A leucine on a surface loop marks the binding site on S-adenosylmethionine decarboxylase from Myxococcota, lying between the start of a helix and a glutamate-rich loop. The binder is an 87-residue minibinder that meets this site with its second and third helices. All structures and outcomes here are computed predictions, plausible but not verified by measurement.

Target sequence: MAHGRHIKVLGRGSAALMGNAANVEAMLRSLIDILGMRILDKPHMYEVETEIAKLGVEPFEDEGGVTGVCVLSTSHCSIHTWPLRPFFVMDVYSCRDFDGVEVERHLRAALGAYDLQVTDVSAALEYKFESTPPRPELHA

Starting binder: SDDEKAEFFEELVEEAIELVEEAGLEDAERIEAKIEYYLKKIKKLVSQINNSDPDSEEYAPAKDMLNYAMKQLAKQLIKAIEEVASQ

In silico complex, binder last:
């Protein structure tokens, strides 16, 4: 592909592993290493608390879990977990190609992941400037 | 047992709710809603585990979720007690 690779991963996993922010951070760091990407800052990790609101017509619920984001050189990856579903969503974008099978194998090892669904969205990275009219320039 | 653990947490939740209400905490409803949410999850998981074949693929994940839910409830109970104590 002309502009790298981008995948989305949905899956289930171990509640204990997905609910442990330190474990999820370790998973992200080792994945970055495996894929040969360059980290620009430490992963930003959050333990998101359960939020239950029972005001109004429908209660608002957010089960919470672990959220992590890695800023990489012209790349990124992110994950959100809901340990009590159990469920996670991961997004991996790189300016270079990478092997999605390696991502799956790593998730199975690090999060106890199963029932994985991988969607390759790299086709959306093929933006064609010739088919997009340039914005008119304003001249004095 | 899982049943005994759930009964223990239920008693702690009842006591925590009394303390939170007696202290008149401004966020009492929010604290109680979180505690009750985790207790409900624990009771549901215990029932699910009791009705599951220990050799099934769904058993180990349910035990794992139960342990996680109990740890989360313990954290919320400690937070509630700390808020009461800070009054």
């Amino acid at each position: 592909m002309a502009h790298g690779r981008h995948i989305k991963v949905l899956g289930r996993g171990s509640a204990a592993l997905m609910g442990n922010a330190a474990n999820v951070e370790a998973m992200l760091r080792s994945l970055i290493d495996i894929l040969g990407m360059r980290i620009l800052d430490k992963p930003h990790m959050y333990e998101v608390e359960t939020e239950i609101a029972k005001l109004g017509v429908e209660p608002f619920e957010d089960e919470g879990g672990v959220t992590g984001v890695c800023v990489l050189s012209t790349s990124h990856c992110s994950i959100h977990t809901w340990p009590l579903r159990p469920f996670f969503v991961m997004d991996v974008y790189s300016c270079r190609d990478f092997d999605g099978v390696e991502v799956e194998r790593h998730l199975r090892a690090a999060l106890g992941a199963y029932d994985l669904q991988v969607t390759d969205v790299s086709a959306a990275l093929e933006y064609k400037f010739e088919s997009t009219p340039p914005r008119p320039e304003l001249h004095a | 047992s899982d049943d005994e653990k759930a009964e223990f947490f239920e008693e702690l939740v009842e006591e925590a709710i009394e303390l939170v209400e007696e202290a008149g905490l401004e966020d009492a409803e929010r604290i109680e809603a979180k505690i009750e949410y985790y207790l409900k999850k624990i009771k549901k998981l215990v029932s699910q585990i009791n009705n599951s074949d220990p050799d099934s693929e769904e058993y180990a994940p349910a035990k794992d979720m139960l342990n996680y839910a109990m740890k989360q409830l313990a954290k919320q109970l400690i937070k509630a007690i700390e808020e009461v104590a800070s009054q």

Each variant is made from, and compared with, the best design so far, called the incumbent.

## Variant 1: D64N

With D64N, the binder is predicted to bind the target far less readily. In helix 3, binder D64 hydrogen-bonds to target S14 and the backbone of A15 and A16, where a target helix begins. Asparagine keeps the size but drops the charge, and the variant cannot be placed reliably. A carboxylate probably suits the exposed backbone NH groups there.

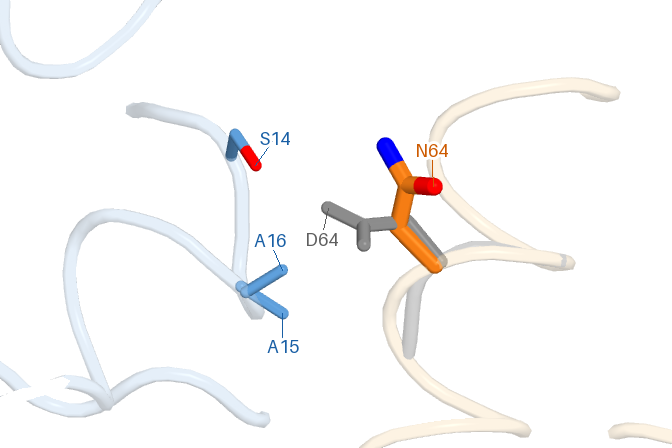
D64N laid onto the earlier pose, with the old side chain gray, the new one orange and target S14, A15 and A16 blue. Throughout, dashed lines are the polar contacts of just the one model drawn; the discussion ignores those that don't recur across predictions.

## Variant 2: K34R, E36D, P61A, Y68A

The net result of K34R, E36D, P61A and Y68A is poorer predicted binding. Binder Y68 lies across target A15, G19, P83 and L84, whereas alanine reaches only A15. Binder A61 loses a faint contact with target Y114, binder R34 adds a hydrogen bond to the target T50 backbone, and position 36 stays out of contact. Losing the ring is a plausible cause, though no swap is isolated.

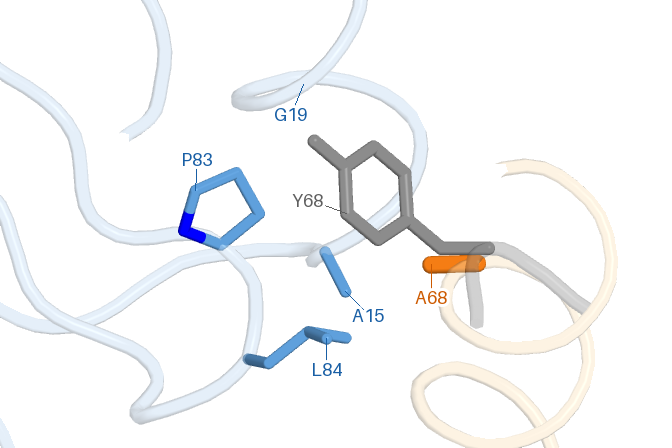
Y68A with target A15, G19, P83 and L84.

## Variant 3: D64S

Carrying D64S, the modelled complex appears far less stable than the incumbent. No dependable binding arrangement emerges. Serine can hydrogen-bond, but it is short and neutral, and apparently cannot replace the aspartate's hold on target S14, A15 and A16.

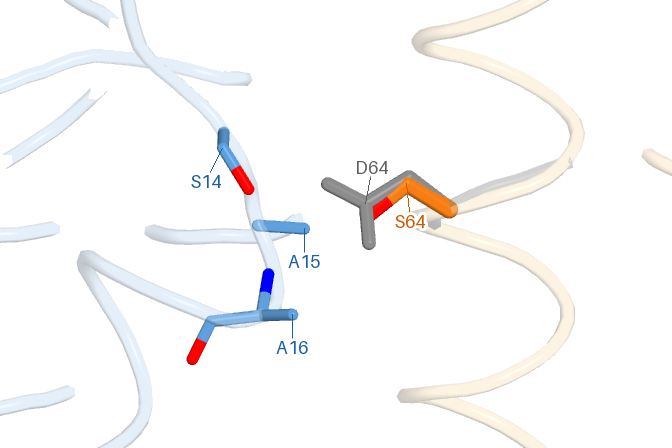
D64S laid onto the earlier pose, beside target S14, A15 and A16.

## Variant 4: K34R

The binder receives K34R, and the predicted outcome is an improvement. In helix 2, binder K34 forms a salt bridge with target E49. Arginine keeps it, bridges to target E51 as well, and hydrogen-bonds to the T50 backbone between them. Its broad guanidinium group likely spans this acidic loop better than a lysine amine can. K34R is carried forward.

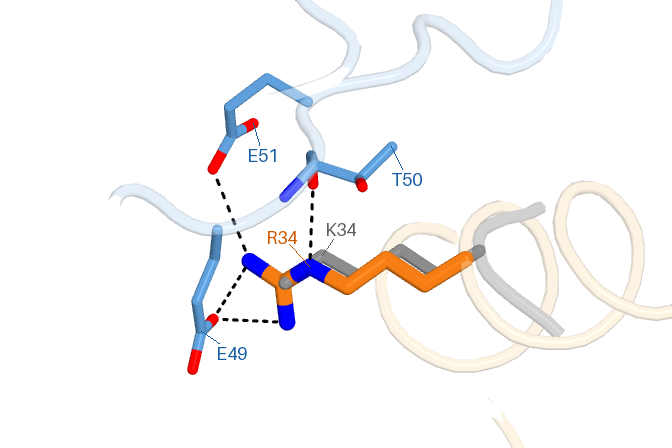
K34R with target E49, T50 and E51.

## Variant 5: R30W

In summary, R30W is a predicted setback. Binder R30, a turn from R34, gives up its salt bridge with target E51, and tryptophan rests on target I52 and A53 instead. Binder R34 also loses its links to target E51 and the T50 backbone. The added packing, and a new salt bridge from binder K75 to target E47, seem not to repay these polar losses.

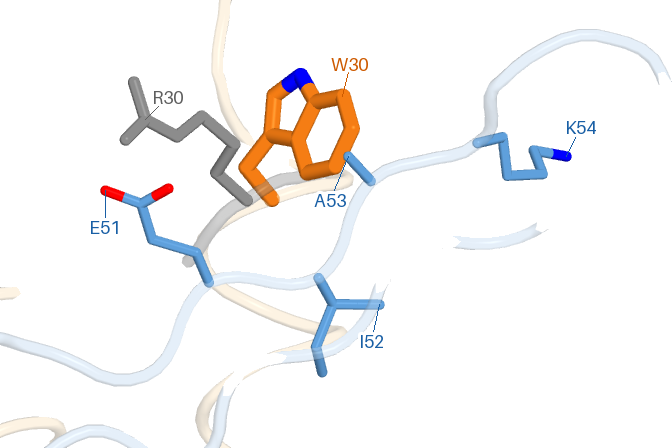
R30W with target E51, I52, A53 and K54.

## Variant 6: Y68N

Relative to the incumbent, Y68N is predicted to strongly disfavor complex formation. The tyrosine covers the largely nonpolar patch of target A15, G19, P83 and L84, while the asparagine variant has no reliable placement. As with alanine, the side chain is probably too small for this surface, and its polar amide may add to the cost.

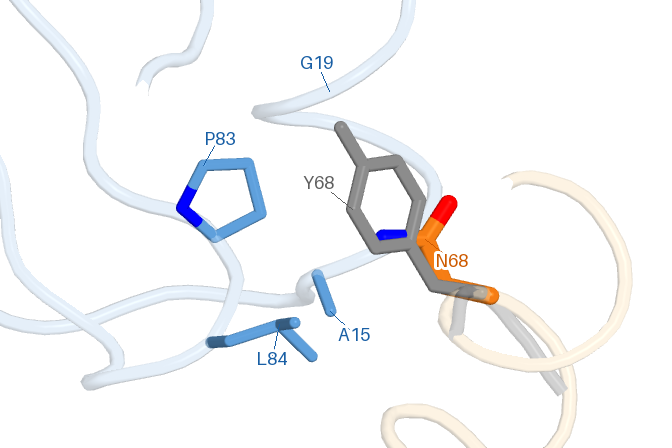
Y68N laid onto the earlier pose, beside target A15, G19, P83 and L84.

## Variant 7: K41L

With K41L, the binder is expected to bind less readily. Binder K41, in helix 2, only grazes target E63 and L84, and leucine merely brushes L84. Binder Y37 trades packing on target T50 for F60, while binder Y38 and D64 lose packing on target L84 and A15, respectively. Although binder K75 gains a bridge to target E47, the swap seems to unsettle existing packing while adding little of its own.

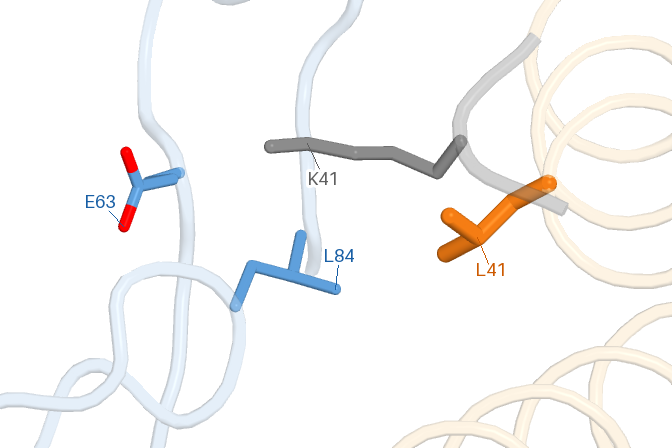
K41L with target E63 and L84.

## Variant 8: A33G, Y37F, M65K, S86A

The net result of A33G, Y37F, M65K and S86A is weaker computed binding. Binder M65, in helix 3, sits against target L84 and P86; lysine keeps those contacts and hydrogen-bonds to the L84 backbone, but brings charge to a nonpolar spot. Binder G33 loses target I52, binder F37 moves from target T50 and I52 to E63, and binder position 86 remains uninvolved. The binder shifts, and its R30 and R34 both release target E51. That loss may explain the decline, but it cannot be traced to one swap.

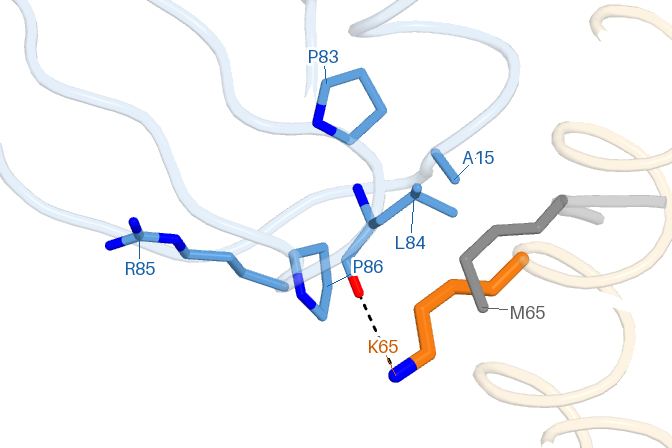
M65K with target A15, P83, L84, R85 and P86.

## Variant 9: Y38H

Carrying Y38H, the modelled complex appears about as stable as the incumbent. Binder Y38, in helix 2, hydrogen-bonds to target T50 and leans on T50 and L84. The smaller histidine retains only the T50 packing. Binder A69 also leaves target L84, but binder K41 now packs against that leucine and bonds to its backbone, which may compensate. The swap is not kept.

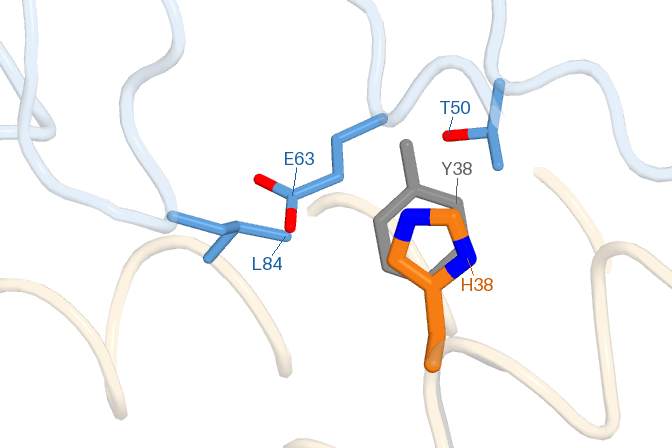
Y38H with target T50, E63 and L84.

## Variant 10: A33G, Y37F, M65K, K79R

The binder receives A33G, Y37F, M65K and K79R, and predicted binding declines. In helix 3, binder K79 forms a salt bridge with target E49, whereas arginine hydrogen-bonds to T50. Binder G33 again loses target I52, binder F37 moves to target E61, and binder K65 bonds to the target L84 backbone but leaves P86. As in variant 8, the binder shifts and the bridges to target E51 break, suggesting a cause among the shared swaps.

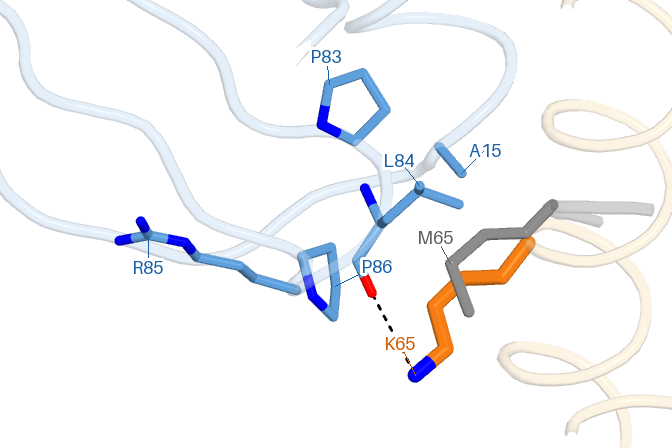
M65K beside target A15, P83, L84, R85 and P86.

## Variant 11: D64W

In summary, D64W is a large predicted setback. A bulky indole replaces the carboxylate that bonds to target S14 and the A15 backbone, and no trustworthy pose results. Asparagine, serine and tryptophan differ widely in size yet all fare badly, which points to the missing negative charge.

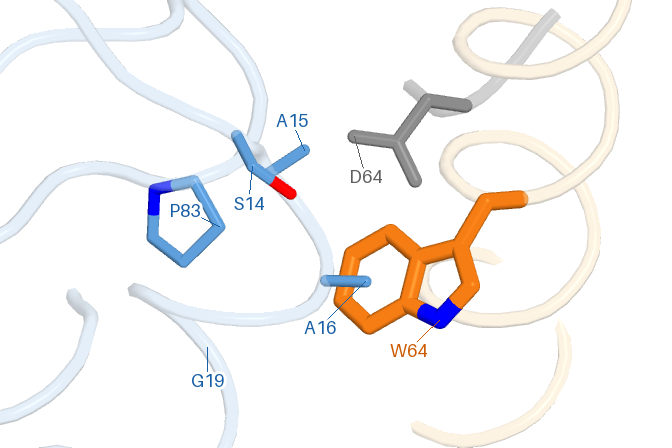
D64W with target S14, A15, A16, G19 and P83.

## Variant 12: R34S

Relative to the incumbent, R34S is computed to disfavor complex formation heavily. Binder R34 engages target E49, T50 and E51. With serine, the binder adopts a different pose in which this position hydrogen-bonds to target S14, elsewhere in the site. A long, positive side chain probably helps hold helix 2 against the acidic loop.

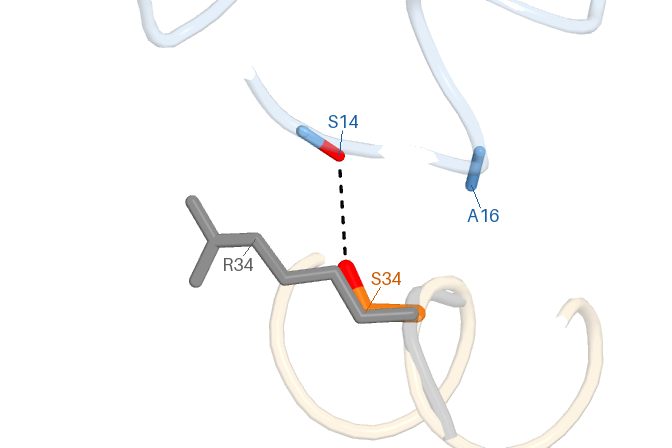
R34S with the old binder laid onto the new pose, beside target S14 and A16.

## Variant 13: K41E, P61I

With K41E and P61I, the binder is predicted to bind more readily. Marginal contacts become firm ones: binder E41 packs against target L84, presumably through its methylene groups, and binder I61, in helix 3, offers a branched nonpolar surface to target Y114. Binder R34 adds packing on target E49, and binder K75 bridges to target E47. Either swap may be responsible, and both are carried forward.

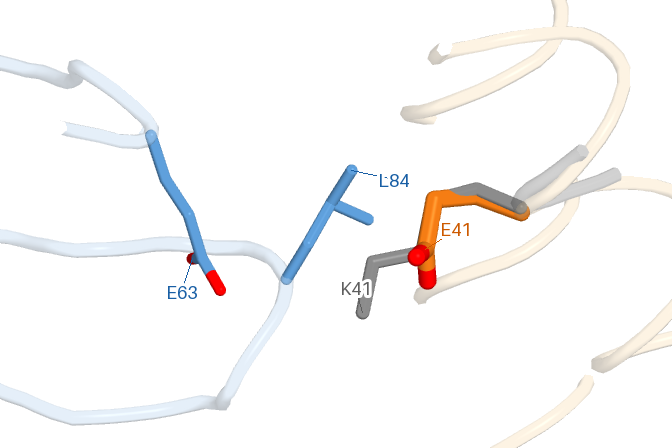
K41E with target E63 and L84.

## Variant 14: R34S, K40G, D64S, M65F

The net result of R34S, K40G, D64S and M65F is much poorer predicted binding. The variant's placement is too uncertain to assign contacts. R34S and D64S each did great harm alone, so losing the hold on both the target's acidic loop and its helix start is probably explanation enough. Any effect of K40G, which lacked a steady contact, or of M65F, over target A15, L84 and P86, is hidden.

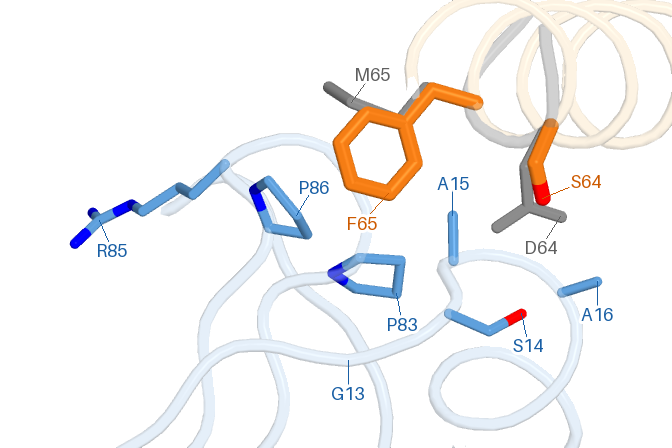
M65F and D64S laid onto the earlier pose, beside target S14, A15, A16, P83 and P86.

## Variant 15: Y37F, K40R, A60E, M65I

Carrying Y37F, K40R, A60E and M65I, the modelled complex appears more stable than the incumbent. Binder F37 keeps the tyrosine's contacts with target T50, I52 and E63 and adds L84, which binder Y38 and E41 relinquish. Binder I65 covers target A15, L84 and P86 as methionine did, while positions 40 and 60 make no lasting contact before or after. A ring without a hydroxyl may suit the leucine better, but no swap is isolated. All four are carried forward.

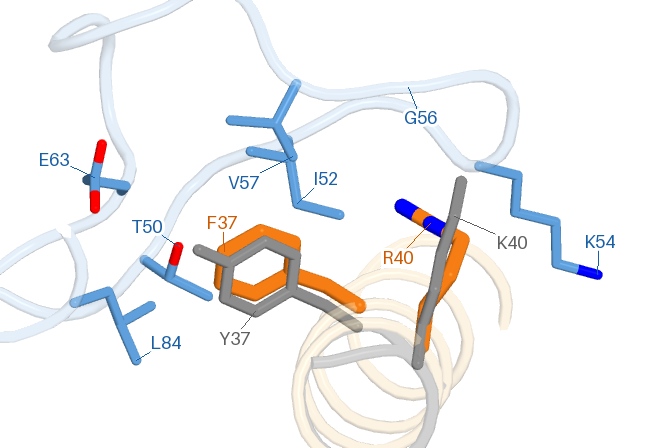
Y37F and K40R with target T50, I52, K54, E63 and L84.

## Variant 16: I65F, K79Y

The binder receives I65F and K79Y, and predicted binding declines steeply. Binder F65 still meets target A15, L84 and P86, but binder Y79 forfeits the salt bridge with target E49. The binder shifts, and its R34, F37 and Y38 stop packing against target T50, despite new contacts with target S14, A16 and L55. The bulkier ring at 65, the lost charge at 79, or both may be responsible.

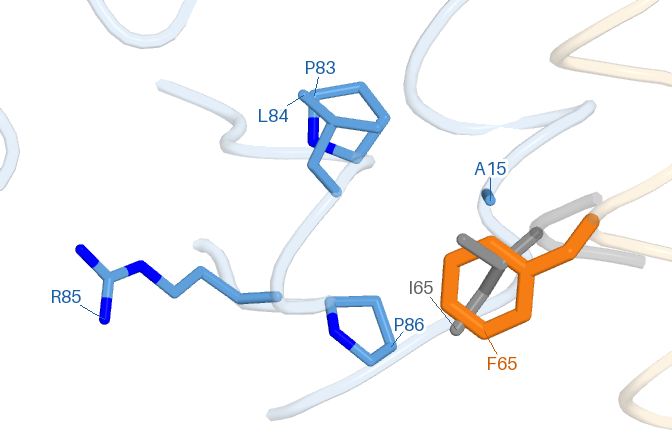
I65F with target A15, P83, L84, R85 and P86.

## Variant 17: A33G

In summary, A33G is predicted to be a roughly neutral change. Binder A33, in helix 2, now rests on target K54, whereas glycine only skims target I52. The methyl group seems to matter little in this background, hinting that A33G is not the main problem in variants 8 and 10. The incumbent stays.

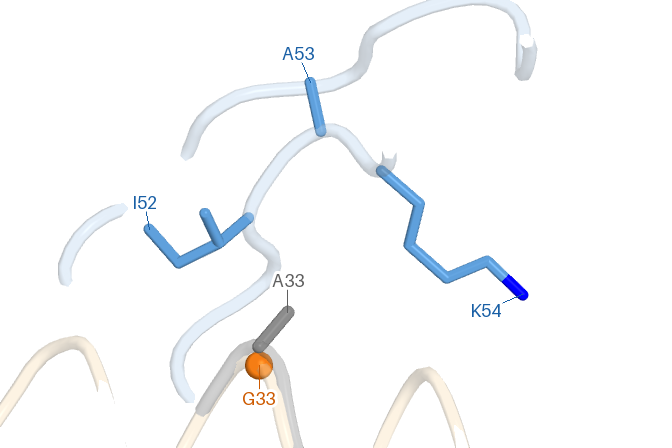
A33G with target I52, A53 and K54.

## Final design and target preferences

The best design is variant 15, which carries K34R, Y37F, K40R, K41E, A60E, P61I and M65I. It is predicted to bind far better than the start, and its interface is modelled with confidence.

Final binder: SDDEKAEFFEELVEEAIELVEEAGLEDAERIEARIEFYLREIKKLVSQINNSDPDSEEYEIAKDILNYAMKQLAKQLIKAIEEVASQ

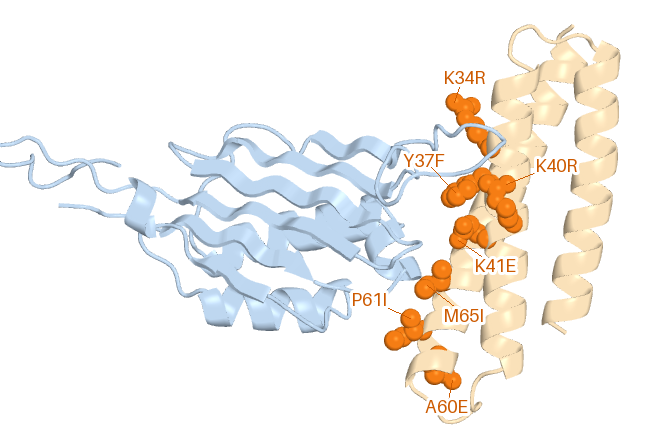
The whole final complex, with the target pale blue, the binder pale orange and side chains that differ from the start as orange spheres.

The predictions favor a binder that holds both polar ends of the site and covers the nonpolar surface between them. At one end, they favor aspartate at binder position 64, facing target S14 and the A15 backbone. At the other, they favor long, positive side chains: binder R34 across target E49, T50 and E51, and binder R30 on target E51. Binder K75 and K79 pair with target E47 and E49, and binder E32 with target K54, though none is tested alone.

Between the ends, the predictions favor a large ring, binder Y68, over target A15, G19, P83 and L84. Nonpolar F37, I61 and I65 complete the binder's packing, with support only from combined swaps. Binder positions 33 and 38 tolerate glycine and histidine, respectively.

The changes to avoid, on these predictions, are neutral residues at binder position 64, small ones at 34 or 68, tryptophan at 30 and leucine at 41. Lysine or phenylalanine at 65 and replacements for K79 are also suspect, since they appear only in combinations predicted to bind more poorly.